Fitting a nanobody to a charged face of a VRR-NUC protein

A surface crowded with lysines and carboxylates is an awkward thing to bind. Water already satisfies those groups, so a binder has to replace it with well-placed partners, and a charge that suits one residue may repel its neighbor. This is the problem posed by our target, a VRR-NUC domain-containing protein from an unclassified Campylobacter (the sequence may be just one domain of it). The site spans two helices, a short loop and adjoining strands. All structures and binding effects here are inferred by computation, not observed in experiments.

The target sequence is: MMNLKYRLPTEAEEQLAFISWLRLKNIPFNHTANERKTSVYQGRFLKRMGVARGFPDLTIFLPKKVLYVELKRKTGAKITDEQKKWVTLLDELEYAKAKICYGADEAIKFIQENI

The starting binder, a 126-residue nanobody, is: QVQLVESGGGLVQAGGSLRLSCAVSGRADSVDVVGWFRQAPGKEREFVAGINFVEDRTYVADSAKGRFTISRDNAKNSVYLQMDSLKPEDTALYYCAAKNVPARRTIGRPDRYDYWGQGTQVTVSS

The predicted pose of the binder on its target:
Amino acid sequence: MMNLKYRLPTEAEEQLAFISWLRLKNIPFNHTANERKTSVYQGRFLKRMGVARGFPDLTIFLPKKVLYVELKRKTGAKITDEQKKWVTLLDELEYAKAKICYGADEAIKFIQENI
Amino acid sequence: QVQLVESGGGLVQAGGSLRLSCAVSGRADSVDVVGWFRQAPGKEREFVAGINFVEDRTYVADSAKGRFTISRDNAKNSVYLQMDSLKPEDTALYYCAAKNVPARRTIGRPDRYDYWGQGTQVTVSS
Repeated sequence: MMNLKYRLPTEAEEQLAFISWLRLKNIPFNHTANERKTSVYQGRFLKRMGVARGFPDLTIFLPKKVLYVELKRKTGAKITDEQKKWVTLLDELEYAKAKICYGADEAIKFIQENI
Repeated sequence: QVQLVESGGGLVQAGGSLRLSCAVSGRADSVDVVGWFRQAPGKEREFVAGINFVEDRTYVADSAKGRFTISRDNAKNSVYLQMDSLKPEDTALYYCAAKNVPARRTIGRPDRYDYWGQGTQVTVSS
């Protein structure tokens, strides 16, 4: 068995792996950029324009269902109250499902189970 | 990432009682809802009872109301289904399932649960 001496992937590395898989499978998606760095002044402007803190990172569009993925690294991940509230709300929509996924592999499995 | 193991099933006479246990391991602290479902031969899985850890609230299907009670033991990472006044119609394979989202409107929908146990058989003789 290979020794896991390499560091665990960051959240961004997990997201890139997941996105690469979505592209390979030609699955339409959108990345919501809720986590960009900004000044206090710009943050207030974006909030007035309707940017929602904690909205899931990825929206995946299937023919009869929309999937929302909040992607986290496998260890050391923190889930904010805003993220939990959005995932909860979105998972209750009739033609949508939402999940907090730990790692690209869990996110891929979630998509596959809903194709 | 979450493993669920049911126990406590068996054969019991009508009118009797059983207590089912669902042991939660792995990322147990990420679990917000545990539900109990049952499936009789030739039928679809149906909701029996659920517990939402975030609301601290329990839910029981109409067919089980007044007879079944769901509870939690945080120290043991376990959820229990106390089944009283059992009827032959309660005969089924009982599953526990978990989700890491505290949604309440979907607590009775099996397609909204992320993790499932193997099931434990309950047989109620007349």

Residues are numbered sequentially along each chain, not by an antibody scheme. The nanobody engages mainly through CDR3, with help from CDR1. Each trial edits the best design so far, called the template, and is compared with it. Edits are always in the binder.

The first trial is K99H+T106Y, in CDR3. The binder's K99 forms a salt bridge with target D91, and T106 rests against target E92. Predicted binding is reduced, and the variant cannot be placed reliably. Losing the lysine's charge could be responsible, as could the tyrosine's bulk, but the pair does not separate them.

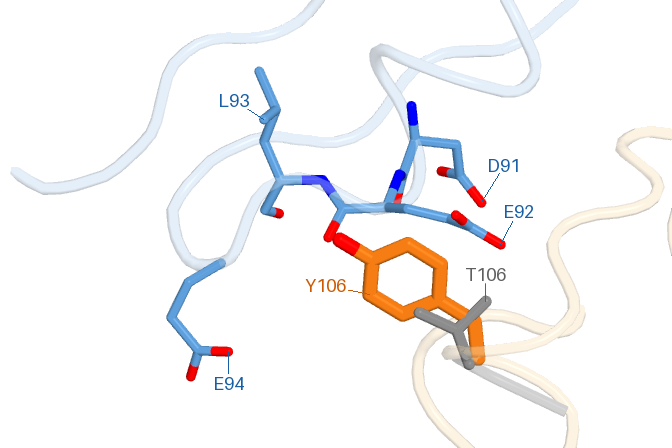
T106Y, overlaid on the earlier design's pose near target D91, E92, L93 and E94, with the old side chain gray, the new one orange and target residues blue. Throughout, dashed lines are the polar contacts of just the one model drawn; only those that persist from model to model count as bonds in the text.

Y115S shrinks a CDR3 tyrosine that hydrogen-bonds to target E106. Predicted affinity decreases, with no dependable binding geometry. Serine keeps a hydroxyl, but probably lacks the reach and surface that the ring provides.

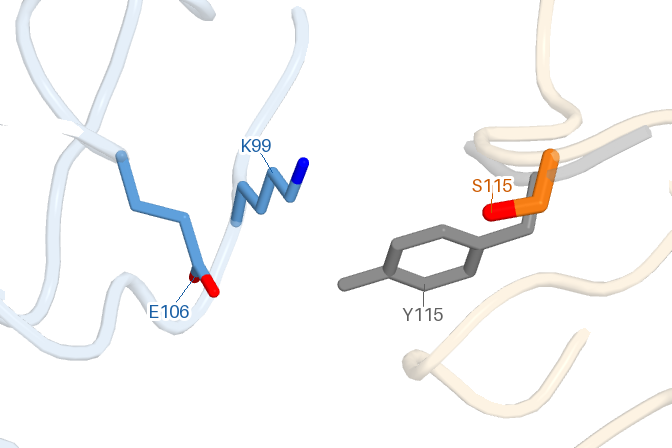
Y115S with target K99 and E106.

R105K changes a CDR3 arginine that lies against target E92, salt-bridges to it and adds a hydrogen bond from its own backbone. Predicted binding is essentially unchanged, and the template stays. Lysine keeps the packing and backbone bond without the salt bridge, suggesting that this ion pair contributes little.

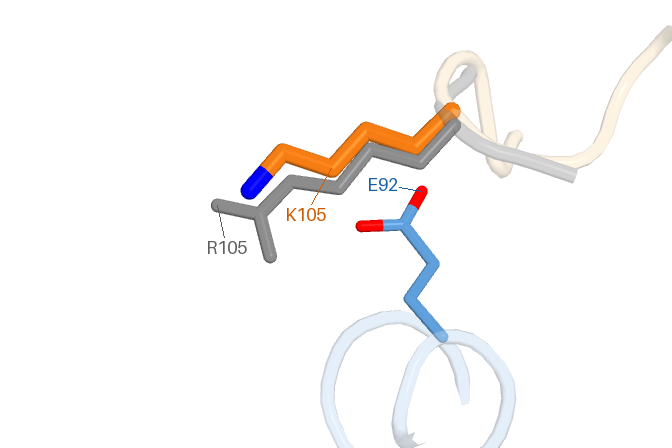
R105K beside target E92.

N100E replaces a CDR3 asparagine that hydrogen-bonds to the backbone of target I100. Predicted affinity increases, and this becomes the template. The glutamate pairs with target K99, although it also sits near the like-charged target E106. Meanwhile, binder R27 gives up a bond to the backbone of target K74 and salt-bridges to E106. The new ion pairs plausibly outweigh the repulsions.

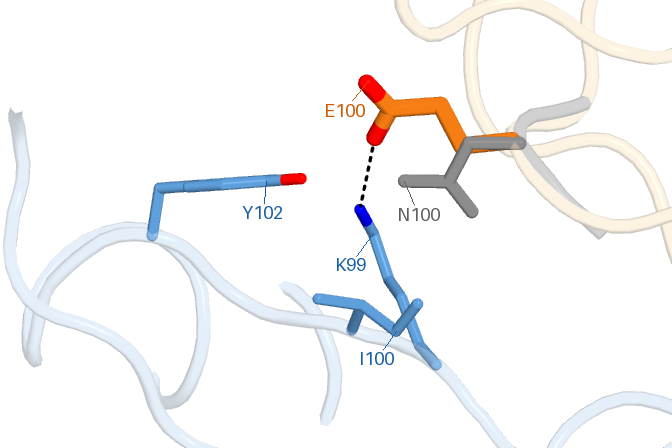
N100E among target K99, I100 and Y102.

R27I edits that CDR1 arginine, which also leans on target Y102 and lies close to the positive target K99. Predicted binding is sharply reduced, and no convincing complex emerges. Isoleucine removes a repulsion, but the salt bridge and long side chain apparently matter more.

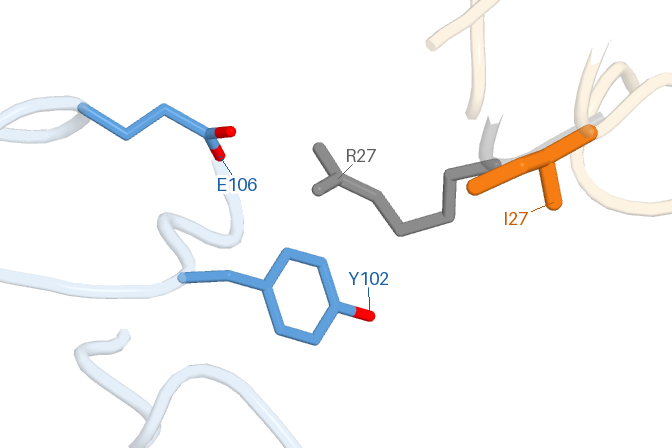
R27I near target Y102 and E106.

A103S+T106F alters two CDR3 residues beside target E92: the alanine only grazes it, while the threonine touches and hydrogen-bonds to it. Predicted binding is improved, and both edits carry forward. S103 hydrogen-bonds to target D91 and nestles against D91 and E92, while F106 spreads across target E92, L93 and E94. Either the added polar bond or the broader packing could explain the gain.

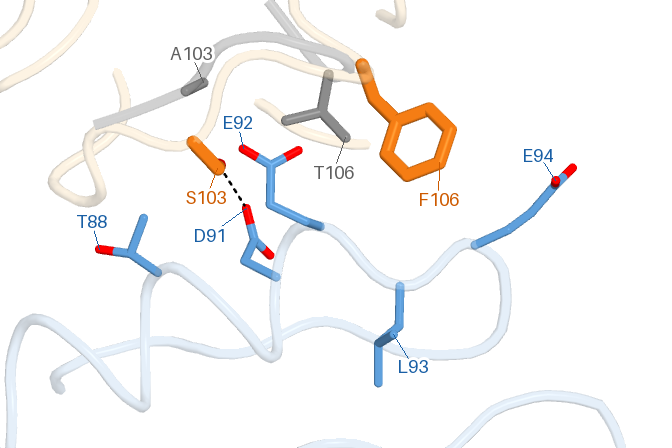
A103S+T106F with target T88, D91, E92, L93 and E94.

R112K swaps a CDR3 arginine that salt-bridges to target D91, contacts target K97 and hydrogen-bonds to the target backbone at D91, E94 and A96. Predicted affinity increases, so the lysine joins the template. It bonds to the backbone of D91, L93 and A96, without the salt bridge. Nearby, binder R109 gains a bond to the E94 backbone and D114 pairs with K97, though R105 loses contacts and F106 leaves L93. A compact ammonium group may fit the carbonyls at this helix end better than arginine's broad, flat tip.

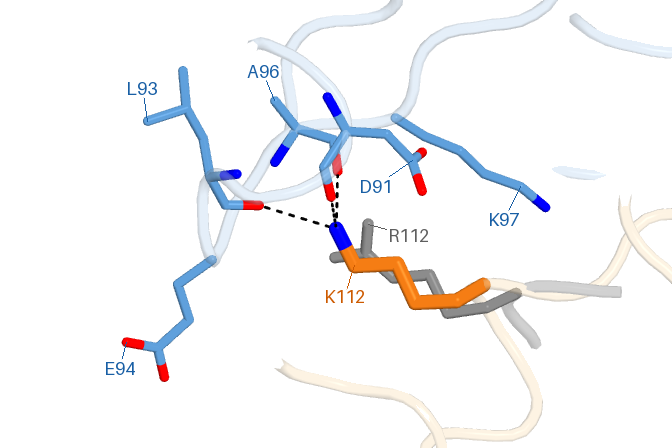
R112K with target D91, L93, E94, A96 and K97.

K112G+Y115V removes that lysine's side chain and replaces the tyrosine, which now lies against target K99 and hydrogen-bonds to it. Predicted affinity decreases steeply, and the binder finds no well-defined position. Neither replacement can make the old side-chain hydrogen bonds, so either could be at fault.

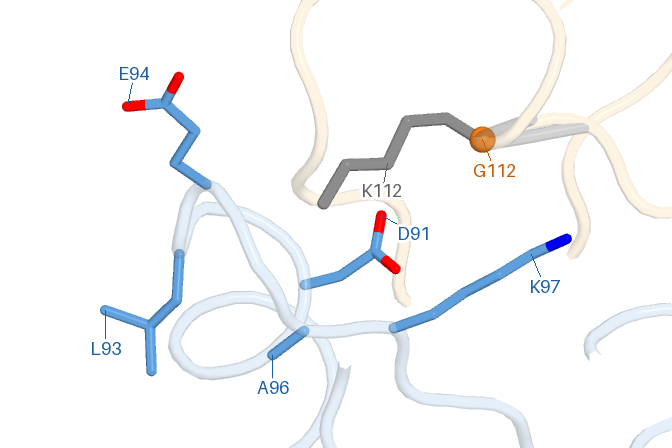
K112G, overlaid on the earlier design's pose, with target D91, L93, E94, A96 and K97.

D114L replaces the CDR3 aspartate that pairs with target K97 and touches target K99. The result is a large decrease in predicted affinity. Leucine contacts target K99 and F110, but the salt bridge is gone, and binder V101 and P102 lose some packing against the helix. Beside two lysines, hydrophobic contact seems a poor substitute for negative charge.

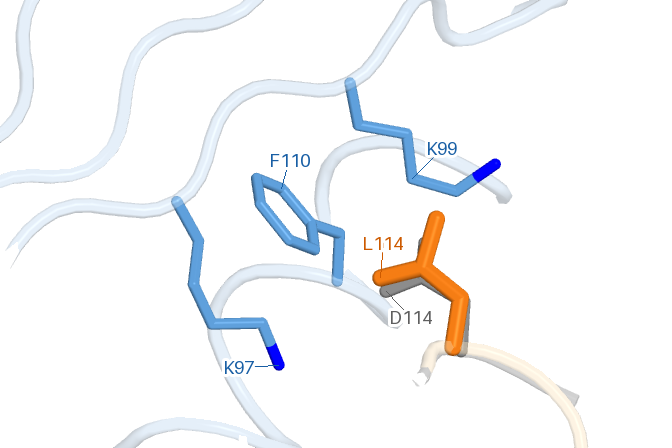
D114L with target K97, K99 and F110.

K112H puts histidine in place of the lysine bonded to the backbone of target D91, L93 and A96. Predicted binding is greatly reduced. Histidine merely rests against target K97, and binder R109 loses its bond to the E94 backbone. The shorter, mostly neutral ring probably cannot serve the same carbonyls.

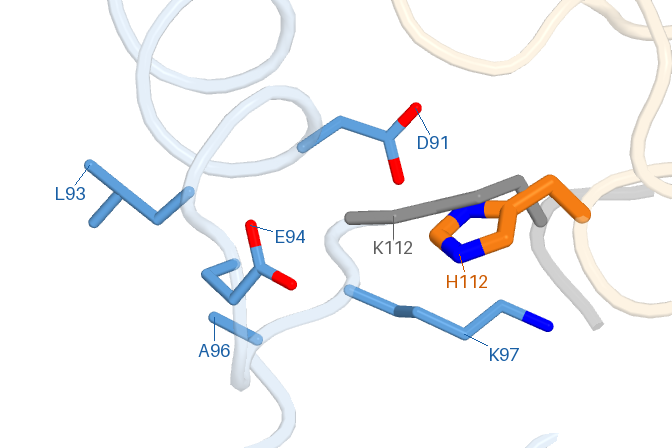
K112H with target D91, L93, E94, A96 and K97.

Y115R exchanges the tyrosine that contacts and hydrogen-bonds to target K99 for arginine. Predicted affinity decreases by a wide margin. Those contacts vanish and the arginine lands near target K109, so repulsion likely compounds the loss of the ring.

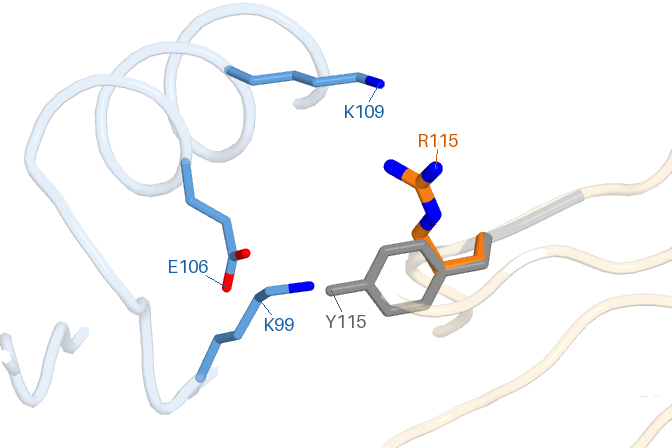
Y115R with target K99, E106 and K109.

R104M+Y115F changes a CDR3 arginine whose backbone bonds to target E92, along with the tyrosine against target K99. Here predicted binding is reduced. M104 keeps the backbone bond, but F115 hardly reaches K99. That points toward the missing hydroxyl, although the lost arginine charge may also count.

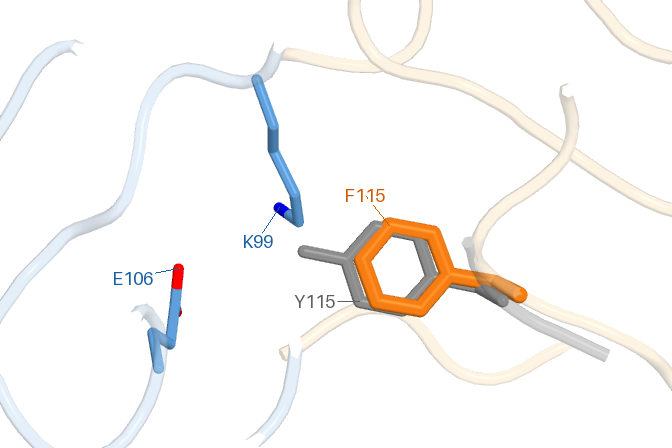
Y115F with target K99 and E106.

R104S+F106I pairs a different replacement of that arginine with an edit to the phenylalanine covering target E92 and E94. Predicted affinity decreases. S104 preserves the backbone bond to E92, binder R105 loses its own, and I106 contacts only E92. Less coverage is a plausible cause, but this trial, like the previous one, also removes R104.

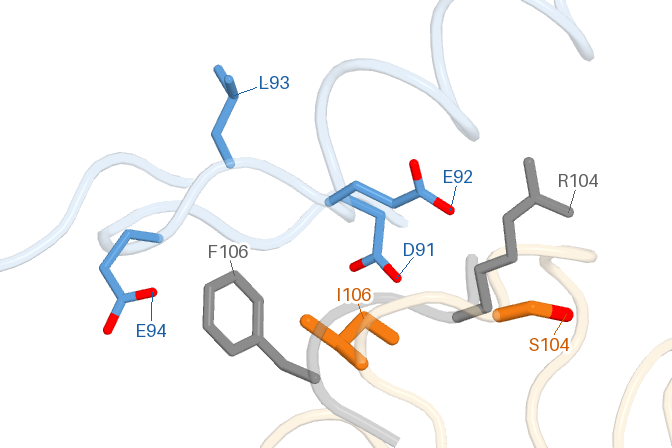
R104S+F106I with target D91, E92, L93 and E94.

S103R+D111K edits the serine that hydrogen-bonds to target D91 and a CDR3 aspartate whose backbone bonds to target K97. Together they leave predicted binding reduced. R103 salt-bridges to D91 and bonds to its backbone, but lacks serine's close packing, and K111 keeps the bond to K97. A bulky residue at 103 or a charge reversal near the target's lysine could each be costly.

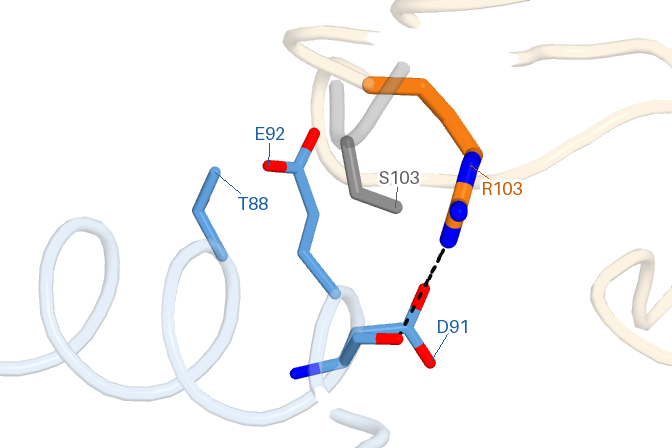
S103R with target T88, D91 and E92.

K112D reverses the charge of the lysine bonded to the backbone of target D91, L93 and A96. Predicted affinity decreases drastically, and the binder's placement becomes uncertain. A carboxylate cannot donate hydrogen bonds to carbonyl oxygens and would be expected to repel them.

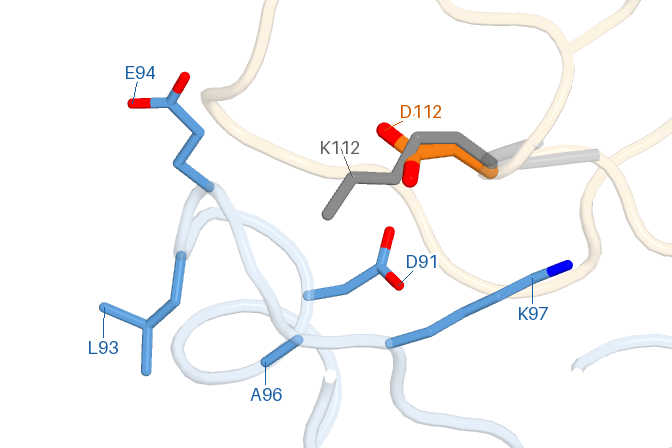
K112D, overlaid on the earlier design's pose, with target D91, L93, E94, A96 and K97.

S103N enlarges the serine that bonds to target D91 and fits against D91 and E92. Predicted binding is reduced. Asparagine loses the hydrogen bond and only brushes E92, while binder R105 loses its backbone bond to E92. The amide may be too large for this spot.

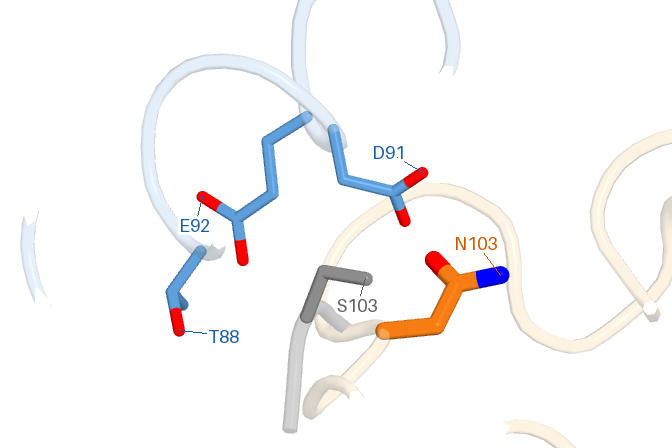
S103N with target T88, D91 and E92.

S103T adds just a methyl group to the same serine beside target D91 and E92. Predicted affinity decreases substantially. Threonine keeps both the hydrogen bond and the packing, so the contacts do not explain the result. Its branching might strain the loop.

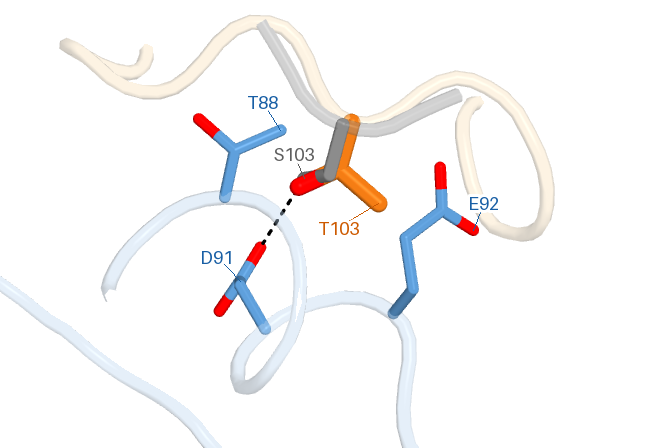
S103T with target T88, D91 and E92.

The best design overall carries N100E+A103S+T106F+R112K. Its predicted binding is greatly improved over the start, although the modelled interface is only moderately confident.

Its sequence is: QVQLVESGGGLVQAGGSLRLSCAVSGRADSVDVVGWFRQAPGKEREFVAGINFVEDRTYVADSAKGRFTISRDNAKNSVYLQMDSLKPEDTALYYCAAKEVPSRRFIGRPDKYDYWGQGTQVTVSS

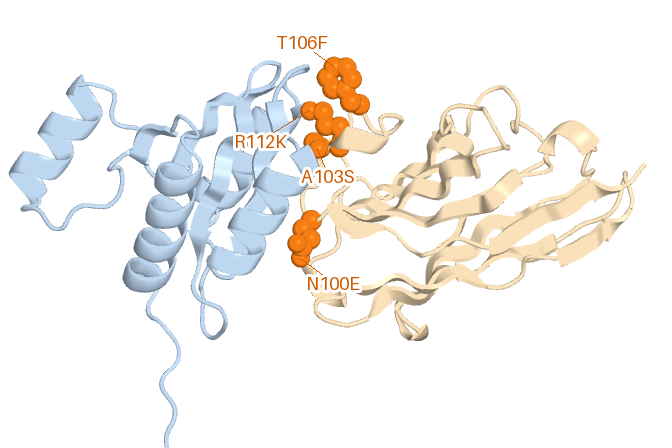
The whole final complex, with the target pale blue, the binder pale orange and side chains that differ from the start as orange spheres.

For this target, the predictions favor a binder that satisfies both backbone and side chains. At binder position 112, they prefer lysine, donating hydrogen bonds to the target backbone at D91, L93 and A96. Arginine serves less well, and histidine and aspartate are best avoided. The target's K97 and K99 are best met by carboxylates at binder 114 and 100, with a tyrosine at 115 rather than a small or positive residue. Binder R27 should keep its reach to target E106 and Y102.

Around target D91 and E92, the predictions favor serine at 103 and phenylalanine at 106, a gain seen only as a pair, and disfavor asparagine or threonine at 103. Position 105 accepts either lysine or arginine. Binder D32, K99, V101 and P102 also hold the target's helix in the model, but none was tested alone. Where the binder already pairs charges with the target, as at 27 and 114, the predictions argue against trading them for hydrophobic side chains.